# Designing a minibinder against a staphylococcal DUF4888 domain

An exposed β-strand poses an awkward chemical problem. Its backbone offers hydrogen bonds only to a well-aligned partner, while the side chains around it mix charged, polar and greasy groups. The target here, a DUF4888 domain-containing protein from Staphylococcus, presented such a strand beside a loop bearing a phenylalanine. All structures and changes in binding described here were computed, and none was measured.

Target sequence: MWKNVRDALKEANIIDGNENETIDVNYKLKNGSENKISANGNSNGDFSKQNIDIESLTTINIKKVNISNFNERIDANNTWKNLTNKLKGQKIIKDGDKVTIHSKDQKDPKISGIVGQDFTEHKNYMLYKKDIDKITIN

Starting binder, 83 residues: SIIVELAMAYGPTEVELEGKYVYVYFDRKIATEKEGMELKDMLYPYVKGVILYVMPKEAIILLELKDENEAKRIYERLKEKIN

Structure prediction before any mutation:
């Protein structure tokens, strides 16, 4: 789970996949338990002995330190599509899920859409990559 | 060892060894999620990898050490101090 989410974030260019990133993945199990896995963006292994049936991903939190490129921007529409296509391809999310990309800059809109529907919002809206700190799935 | 000192400060309840990996268990009544995150960040510079698992009743820090000899040494020190 964690590694597939990390890889989807990297392929959508939300993270670089390095040691200066902390990625927290929150999810529910089929028994209703809420779990978290936290590791740095350069982690490559599943170190858990437990294989757990996952019901749903709920939240991804992203913390970045020692940022070297404060000016890198990403297109909100393309980023939402790329992220959700990867997460759906991994079967982590499904059609009907509401996915929202959050920015710590209060002036930015929430980049929100429904998986499986055309996402036409926020074309050419440029987010600063450094500001993306959370993804929620409802 | 700094690894053992840091881990013991948060009151671990059990430890397991698997190759170059050490699993350190914490009761959520003893260590909060915030404390688990802080411990993970403090351990990170001294280990090859660290992962925090947070579950309803327990938390687990998984340490990847550089080799099996270091992992065994860390495991034995933790096991001794927990008991």
């Amino acid at each position: 789970m964690w590694k597939n989410v990390r890889d989807a974030l990297k392929e959508a260019n939300i993270i670089d996949g390095n040691e200066n990133e902390t990625i927290d993945v929150n999810y529910k199990l089929k028994n209703g338990s809420e779990n978290k896995i936290s590791a740095n963006g350069n982690s490559n292994g599943d170190f858990s002995k437990q294989n757990i049936d996952i019901e749903s991903l709920t939240t991804i939190n992203i913390k970045k330190v020692n940022i070297s490129n404060f000016n890198e921007r990403i297109d909100a529409n393309n980023t939402w599509k790329n992220l959700t296509n990867k997460l759906k391809g991994q079967k982590i999310i499904k059609d009907g899920d509401k996915v929202t990309i959050h920015s710590k800059d209060q002036k930015d809109p929430k980049i929100s859409g429904i998986v499986g529907q055309d996402f036409t919002e926020h074309k050419n809206y440029m987010l600063y990559k450094k500001d993306i700190d959370k993804i929620t799935i409802n | 060892s700094i690894i053992v000192e840091l881990a013991m400060a948060y009151g671990p309840t059990e430890v397991e060894l698997e190759g170059k990996y050490v699993y350190v268990y914490f009761d959520r009544k003893i260590a909060t999620e915030k404390e688990g995150m802080e411990l993970k960040d403090m351990l990170y510079p001294y280990v090859k990898g660290v992962i925090l698992y947070v579950m309803p009743k327990e938390a687990i820090i998984l340490l990847e050490l550089k080799d099996e000899n270091e992992a065994k040494r860390i495991y034995e020190r933790l096991k001794e101090k927990i008991n």

In the starting model, binder strand 3 paired with the target backbone at Lys36 and Ser38. Binder helix 2 lay against those residues' side chains, while the binder's sheet met target Ile37, Phe47 and Lys49. Each variant was compared with its parent, the best design up to that point.

## 1. Y23D and L52F

Together, Y23D and L52F were predicted to make the binder bind worse. In the parent, Tyr23 on strand 2 rested against target Lys49, and Leu52 on strand 3 made a backbone hydrogen bond to target Ser38. The variant could not be placed reliably on the target, so neither substitution could be singled out.

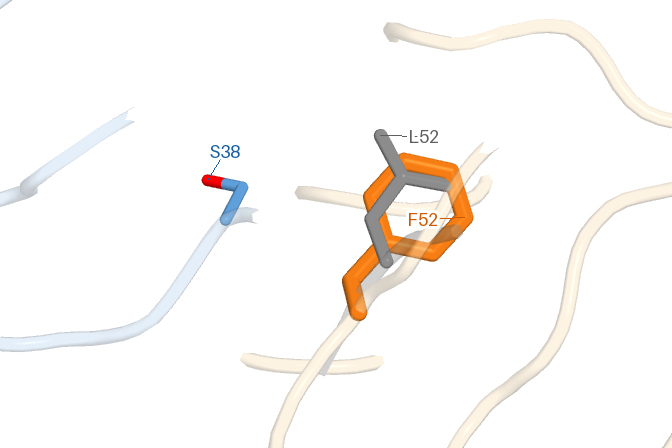
L52F beside target Ser38, with the old side chain in gray, the new one in orange and the target in blue. Throughout, dashed lines are the polar contacts of just the one model drawn; a bond that most other predictions lack is treated as absent in the text.

## 2. A71G and R77E

Were the binder to take on A71G and R77E, the expected result would be essentially no change in binding. Both positions lay in helix 3 and had no lasting contact with the target before or after, which probably explained why even a charge reversal was tolerated. The parent was kept.

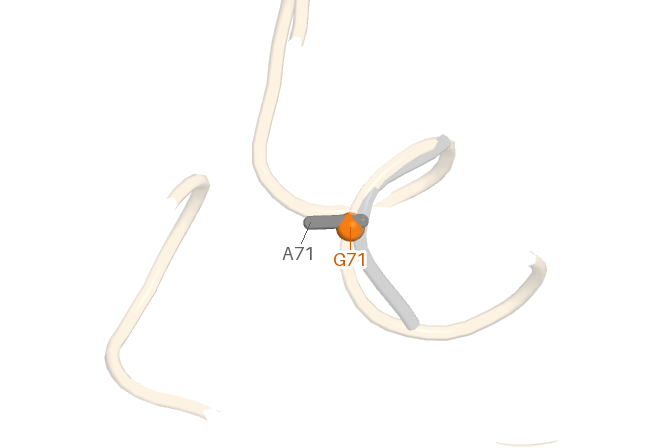
A71G, with the old binder laid onto the new pose and no target residue near enough to draw.

## 3. K40H and E64D

The K40H/E64D variant was predicted to bind more weakly than the parent. Lys40 on helix 2 had leaned on target Ser38, whereas Glu64 on strand 4 made no regular contact. Histidine lacks lysine's flexible reach, but with no dependable model of the complex, that explanation remained a guess.

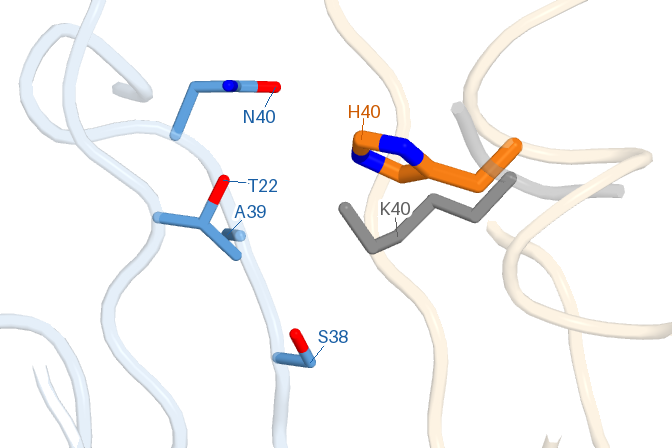
K40H with target Thr22, Ser38, Ala39 and Asn40.

## 4. M37E

As for M37E, predicted binding was about the same. Met37 on helix 2 had packed against target Ser38. Glutamate instead formed a salt bridge with target Lys36 but also came close to the like charge of target Asp24, and the two effects plausibly cancelled. Methionine stayed.

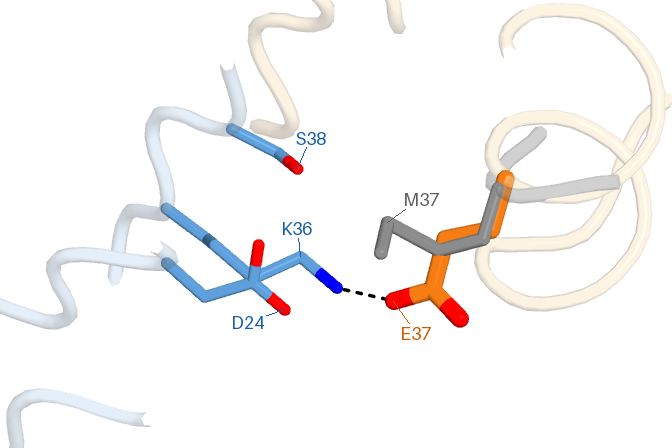
M37E with target Asp24, Lys36 and Ser38.

## 5. Y53I

With Y53I, modelled binding held steady. Tyr53 on strand 3 had packed against target Ile37, and isoleucine did likewise. That contact apparently needed a hydrophobic surface more than a ring or hydroxyl. The substitution was not carried forward.

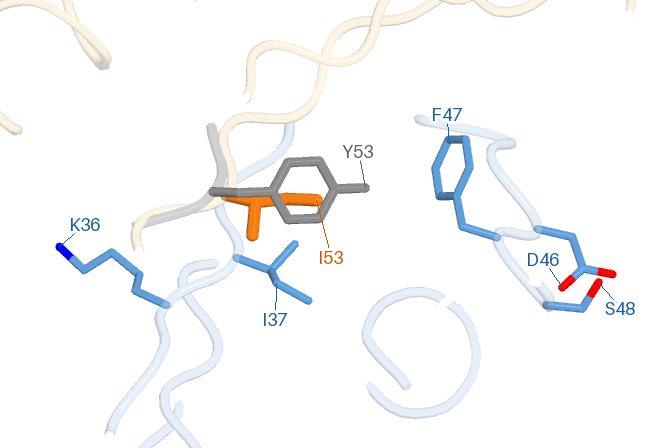
Y53I with target Lys36, Ile37 and Phe47 among its neighbours.

## 6. Y44E and V54W

Applied to this binder, Y44E and V54W were predicted to be detrimental. Tyr44 on helix 2 had covered target Glu19 and Asn40, while Val54 on strand 3 paired with the backbone of target Lys36 and touched its side chain. No convincing complex emerged. A carboxylate near Glu19 or a bulky indole beside Lys36 could each have been responsible.

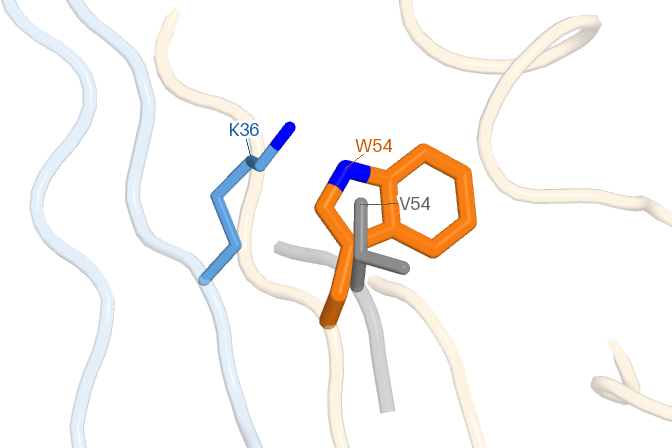
V54W beside target Lys36.

## 7. K40S and L62I

K40S with L62I made for a poorer predicted binder. Serine shortened the side chain that had reached target Ser38, and isoleucine changed the branching where Leu62, on strand 4, had met target Phe47. The variant's placement was too uncertain to show which mattered.

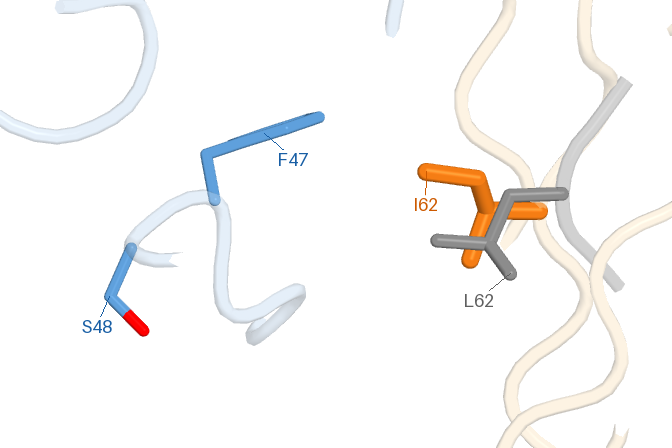
L62I with target Phe47 and Ser48.

## 8. L52E and M55P

Introducing L52E and M55P brought a predicted loss of binding. Leu52 had paired with target Ser38, and Met55 had only grazed target Glu34, Asn35 and Gln50. No trustworthy pose was found. Proline lacks a backbone NH and glutamate replaces a greasy side chain with a charge, so either might have disturbed strand 3.

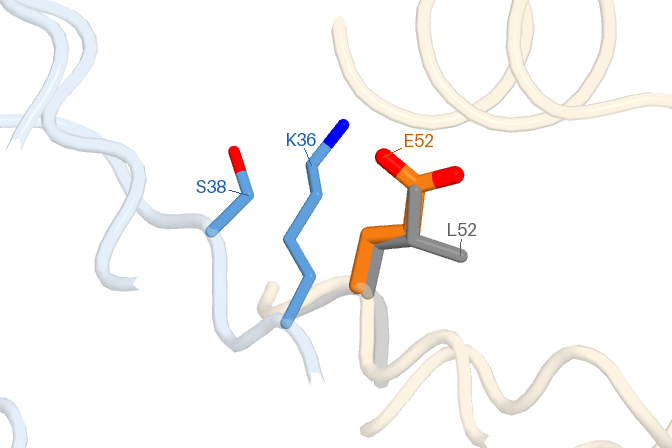
L52E with target Lys36 and Ser38.

## 9. K40L and Y53W

The K40L/Y53W variant was expected to bind less well than the parent. It altered the residues touching target Ser38 and Ile37, and it had no well-defined binding mode. Every replacement of binder Lys40 had fared poorly, but always alongside another substitution, so a need for lysine was unproven.

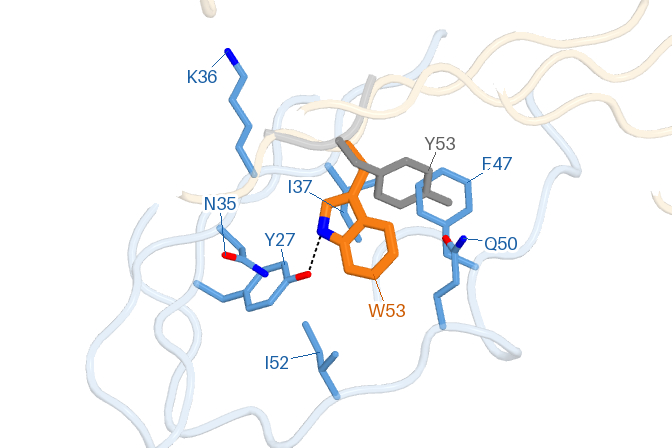
Y53W with target Tyr27, Asn35, Ile37 and Phe47 among its neighbours.

## 10. Y44N and V54L

In the case of Y44N and V54L, predicted binding improved. Binder Asn44 gave up the tyrosine's packing and only brushed target Asn40, while Leu54 kept both the backbone hydrogen bond and the packing with target Lys36. Elsewhere, binder Tyr53 and Ile60 settled onto target Phe47, and binder Glu33 stopped packing against Lys36.

Leucine may have fitted the lysine's aliphatic stem better, but the substitutions were not tested apart. Both were carried into the new parent.

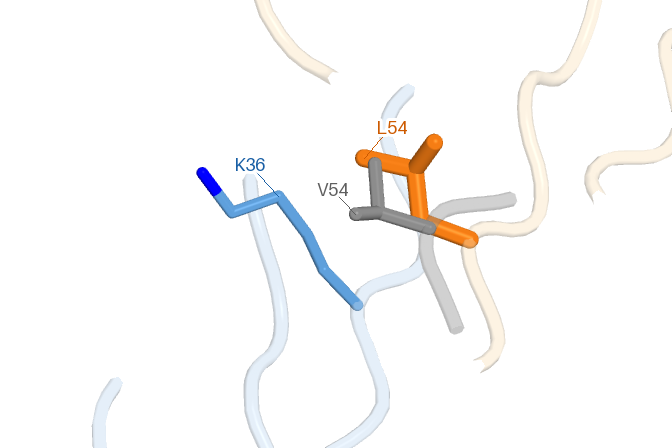
V54L beside target Lys36.

## 11. M55F

With M55F, modelled binding weakened. Met55 on strand 3 had packed against target Asn35, and phenylalanine extended this to target Phe47 and Ile52, while binder Tyr21 met target Gly45. The added contacts did not explain the loss, and the parent was retained.

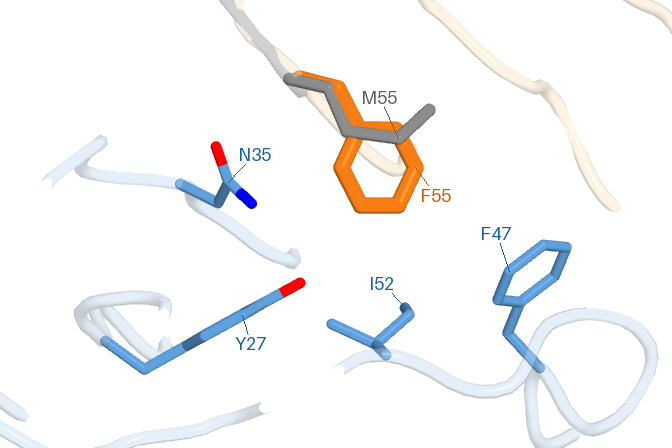
M55F with target Tyr27, Asn35, Phe47 and Ile52.

## 12. L54M

L54M was predicted to be harmful to binding. Methionine preserved leucine's backbone hydrogen bond and packing with target Lys36, so the contacts offered no explanation. Possibly the more flexible, unbranched chain cost more to hold in place. Leucine stayed.

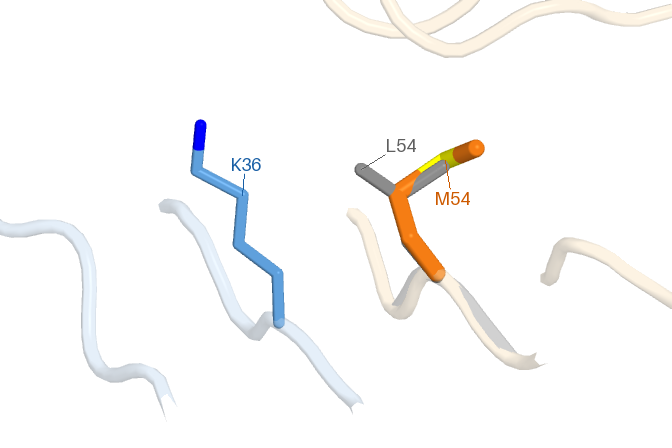
L54M beside target Lys36.

## 13. Y23F and Y53F

Y23F and Y53F together made the design a better predicted binder. Each removed a hydroxyl and kept a ring. Phe23 packed on target Phe47, as Tyr23 had in this parent. Phe53 lost the tyrosine's hydrogen bonds to target Tyr27 and Asn35, and its packing on Tyr27, but still lay against Asn35, Ile37, Phe47 and Gln50.

Those hydrogen bonds may not have repaid the cost of taking a hydroxyl out of water, though the gain could have come from either position. The pair became part of the parent.

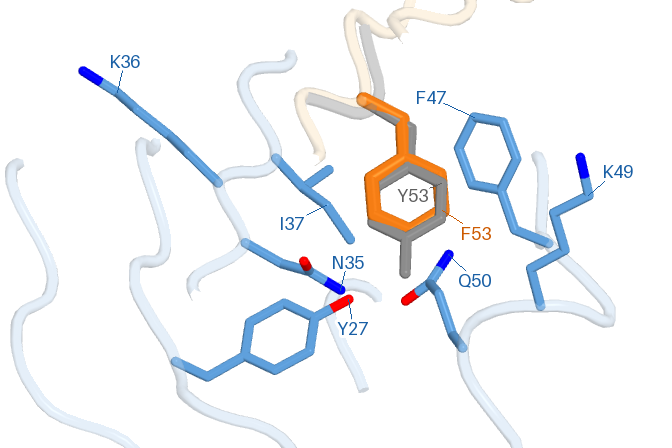
Y53F with target Tyr27, Asn35, Ile37, Phe47 and Gln50 among its neighbours.

## 14. M37E and F53Q

Adding M37E and F53Q resulted in a predicted loss of binding. Glu37 again traded methionine's packing for a salt bridge to target Lys36 and an unfavorable approach to Asp24. Gln53 hydrogen-bonded to target Tyr27 and still touched Ile37 and Phe47, but no longer Asn35 or Gln50. New contacts with target Lys49 did not make up the difference.

Since M37E alone had been neutral in an earlier parent, the polar amide in a hydrophobic patch was the likelier cause.

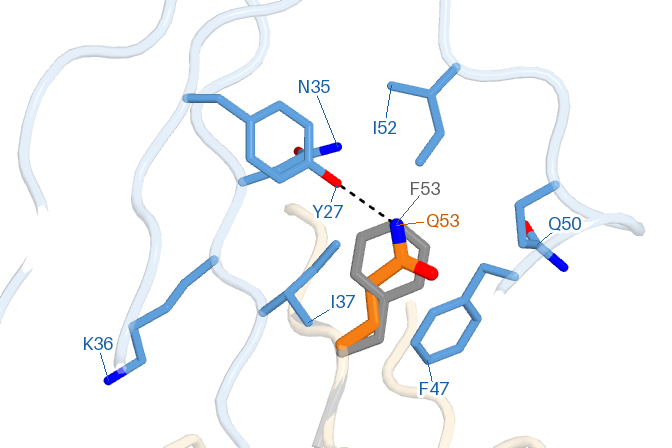
F53Q with target Tyr27, Asn35, Ile37, Phe47 and Gln50 among its neighbours.

## 15. L62R

The L62R variant showed weaker computed binding than the parent. Leu62 had packed on target Gly45 and Phe47. Arginine kept Phe47 and hydrogen-bonded to the backbone of target Asn44, but left Gly45. Binder Met37, Ile51 and Phe53 also lost packing, suggesting that the long, charged side chain had shifted the fit.

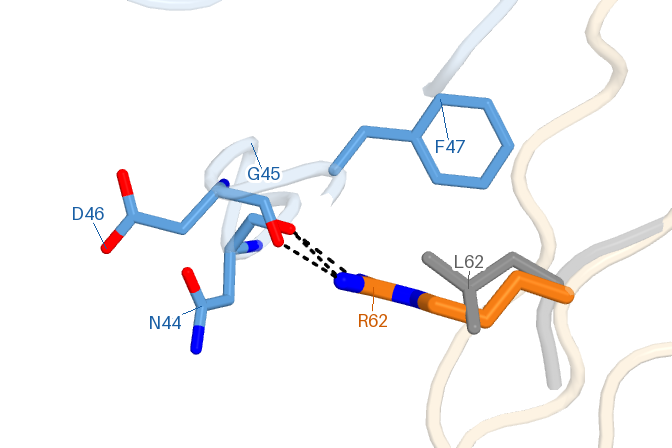
L62R with target Asn44, Gly45, Asp46 and Phe47.

## 16. M55F

When M55F was made in the current parent, predicted binding improved. Met55 had only skimmed target Asn35, whereas phenylalanine packed against Asn35, Phe47 and Gln50. Binder Phe53 left Asn35 and Gln50 and met target Asp46. Binder Ile51 exchanged target Phe47 for Trp2, and binder Glu16 formed a salt bridge with target Lys49.

The same substitution had been unfavorable in variant 11, and the two parents differed only by Y23F and Y53F. Removing the hydroxyls, perhaps especially at nearby position 53, may have let the rings arrange themselves more comfortably. Phe55 was carried forward.

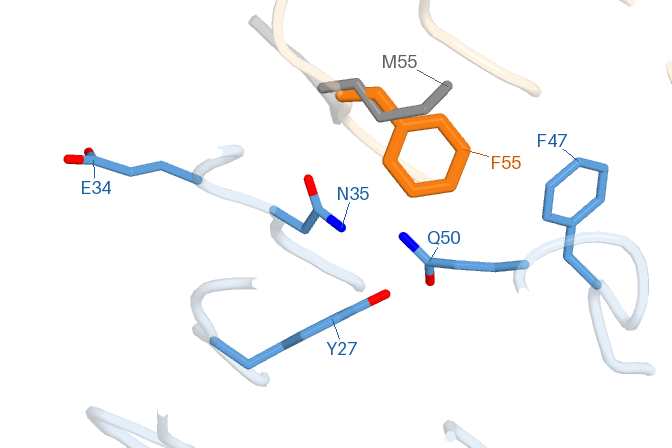
M55F with target Tyr27, Glu34, Asn35, Phe47 and Gln50.

## 17. M37F and I60D

With M37F and I60D, modelled binding weakened sharply. Phe37 kept methionine's contact with target Ser38 but lost Lys36. On strand 4, Ile60 had packed against target Phe47, while aspartate made no stable contact. Binder Ile51 also came away from target Trp2 and Ser43. Replacing a hydrophobic partner of Phe47 with a charge was a plausible cause, though M37F could have contributed.

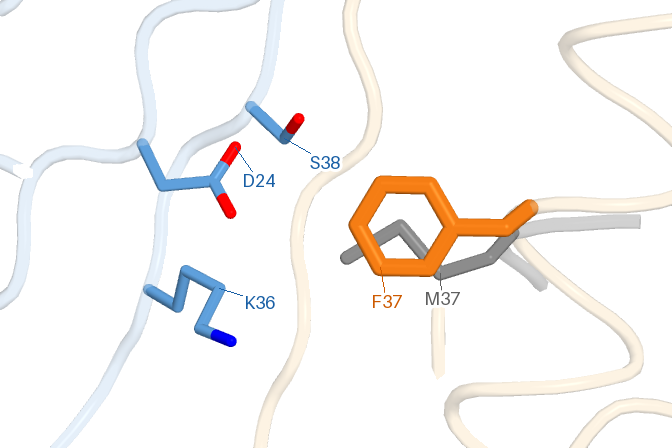
M37F with target Asp24, Lys36 and Ser38.

## 18. V50I and F55Y

V50I and F55Y were predicted to be strongly detrimental. On strand 3, Val50 had hardly reached the target, and Ile50 gained a hydrogen bond through its backbone to target Ser43. Tyr55, however, kept Asn35 while losing the phenylalanine's contacts with target Phe47 and Gln50, and binder Ile60 also left Phe47. A hydroxyl may have been unwelcome among the rings, but the effect of V50I could not be separated out.

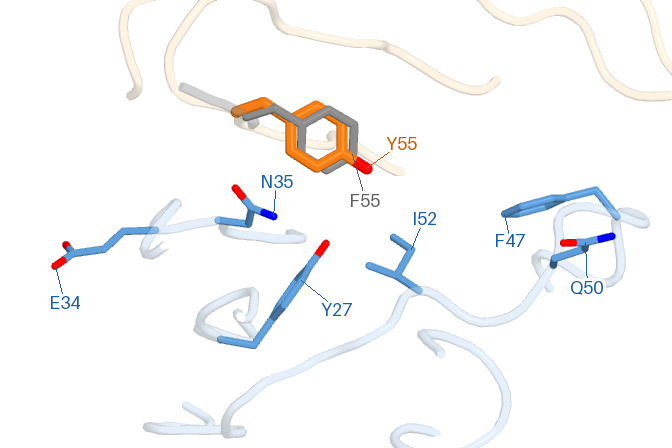
F55Y with target Asn35, Phe47 and Gln50 among its neighbours.

## 19. E33A

E33A made the design a far worse predicted binder. Glu33 on helix 2 had formed a salt bridge with target Lys36, and alanine made no persistent contact. With no other substitution involved, the loss most likely reflected the missing charge partner for that lysine.

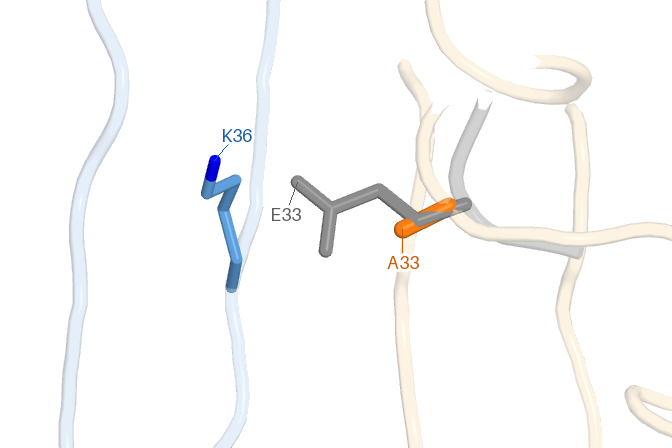
E33A beside target Lys36.

## What this target wants from a binder

The best design was variant 16, carrying Y23F, Y44N, Y53F, V54L and M55F. It had a confidently modelled interface and was predicted to bind far better than the starting design.

Final binder: SIIVELAMAYGPTEVELEGKYVFVYFDRKIATEKEGMELKDMLNPYVKGVILFLFPKEAIILLELKDENEAKRIYERLKEKIN

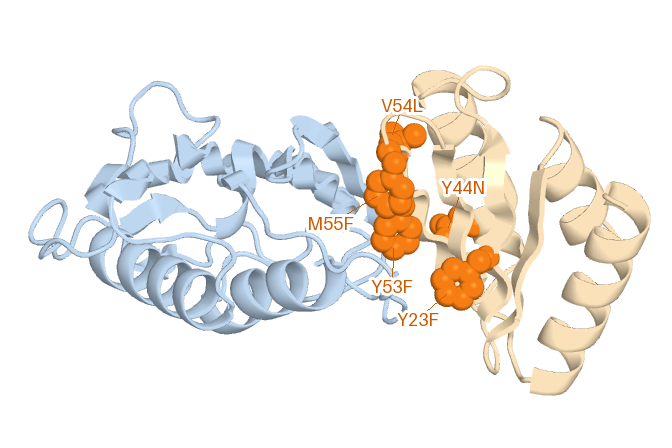
The final complex, with the target in pale blue, the binder in pale orange and the side chains that differ from the start as orange spheres.

The predictions favored a binder strand paired to the target backbone, with Leu52 opposite Ser38 and Leu54 opposite Lys36. Around the Lys36 side chain, they favored an acid at binder position 33 and leucine over methionine at 54. Binder Met37 and Lys40 covered target Ser38, although glutamate was tolerated at 37, where target Asp24 probably offset its benefit.

Around target Ile37, Phe47 and the adjoining loop, the predictions favored hydrophobic side chains: phenylalanine at binder positions 23, 53 and 55, supported by Ile51, Ile60 and Leu62. Phe55 helped only once the tyrosines at 23 and 53 had both become phenylalanines.

The models argued against removing the acid at 33 or putting arginine at 62. Less directly, because the substitutions came in pairs, they disfavored glutamine at 53, tyrosine at 55, aspartate at 60, and tryptophan or proline in the pairing strand. Variants that gained hydrogen bonds while giving up hydrophobic packing were repeatedly predicted to bind worse.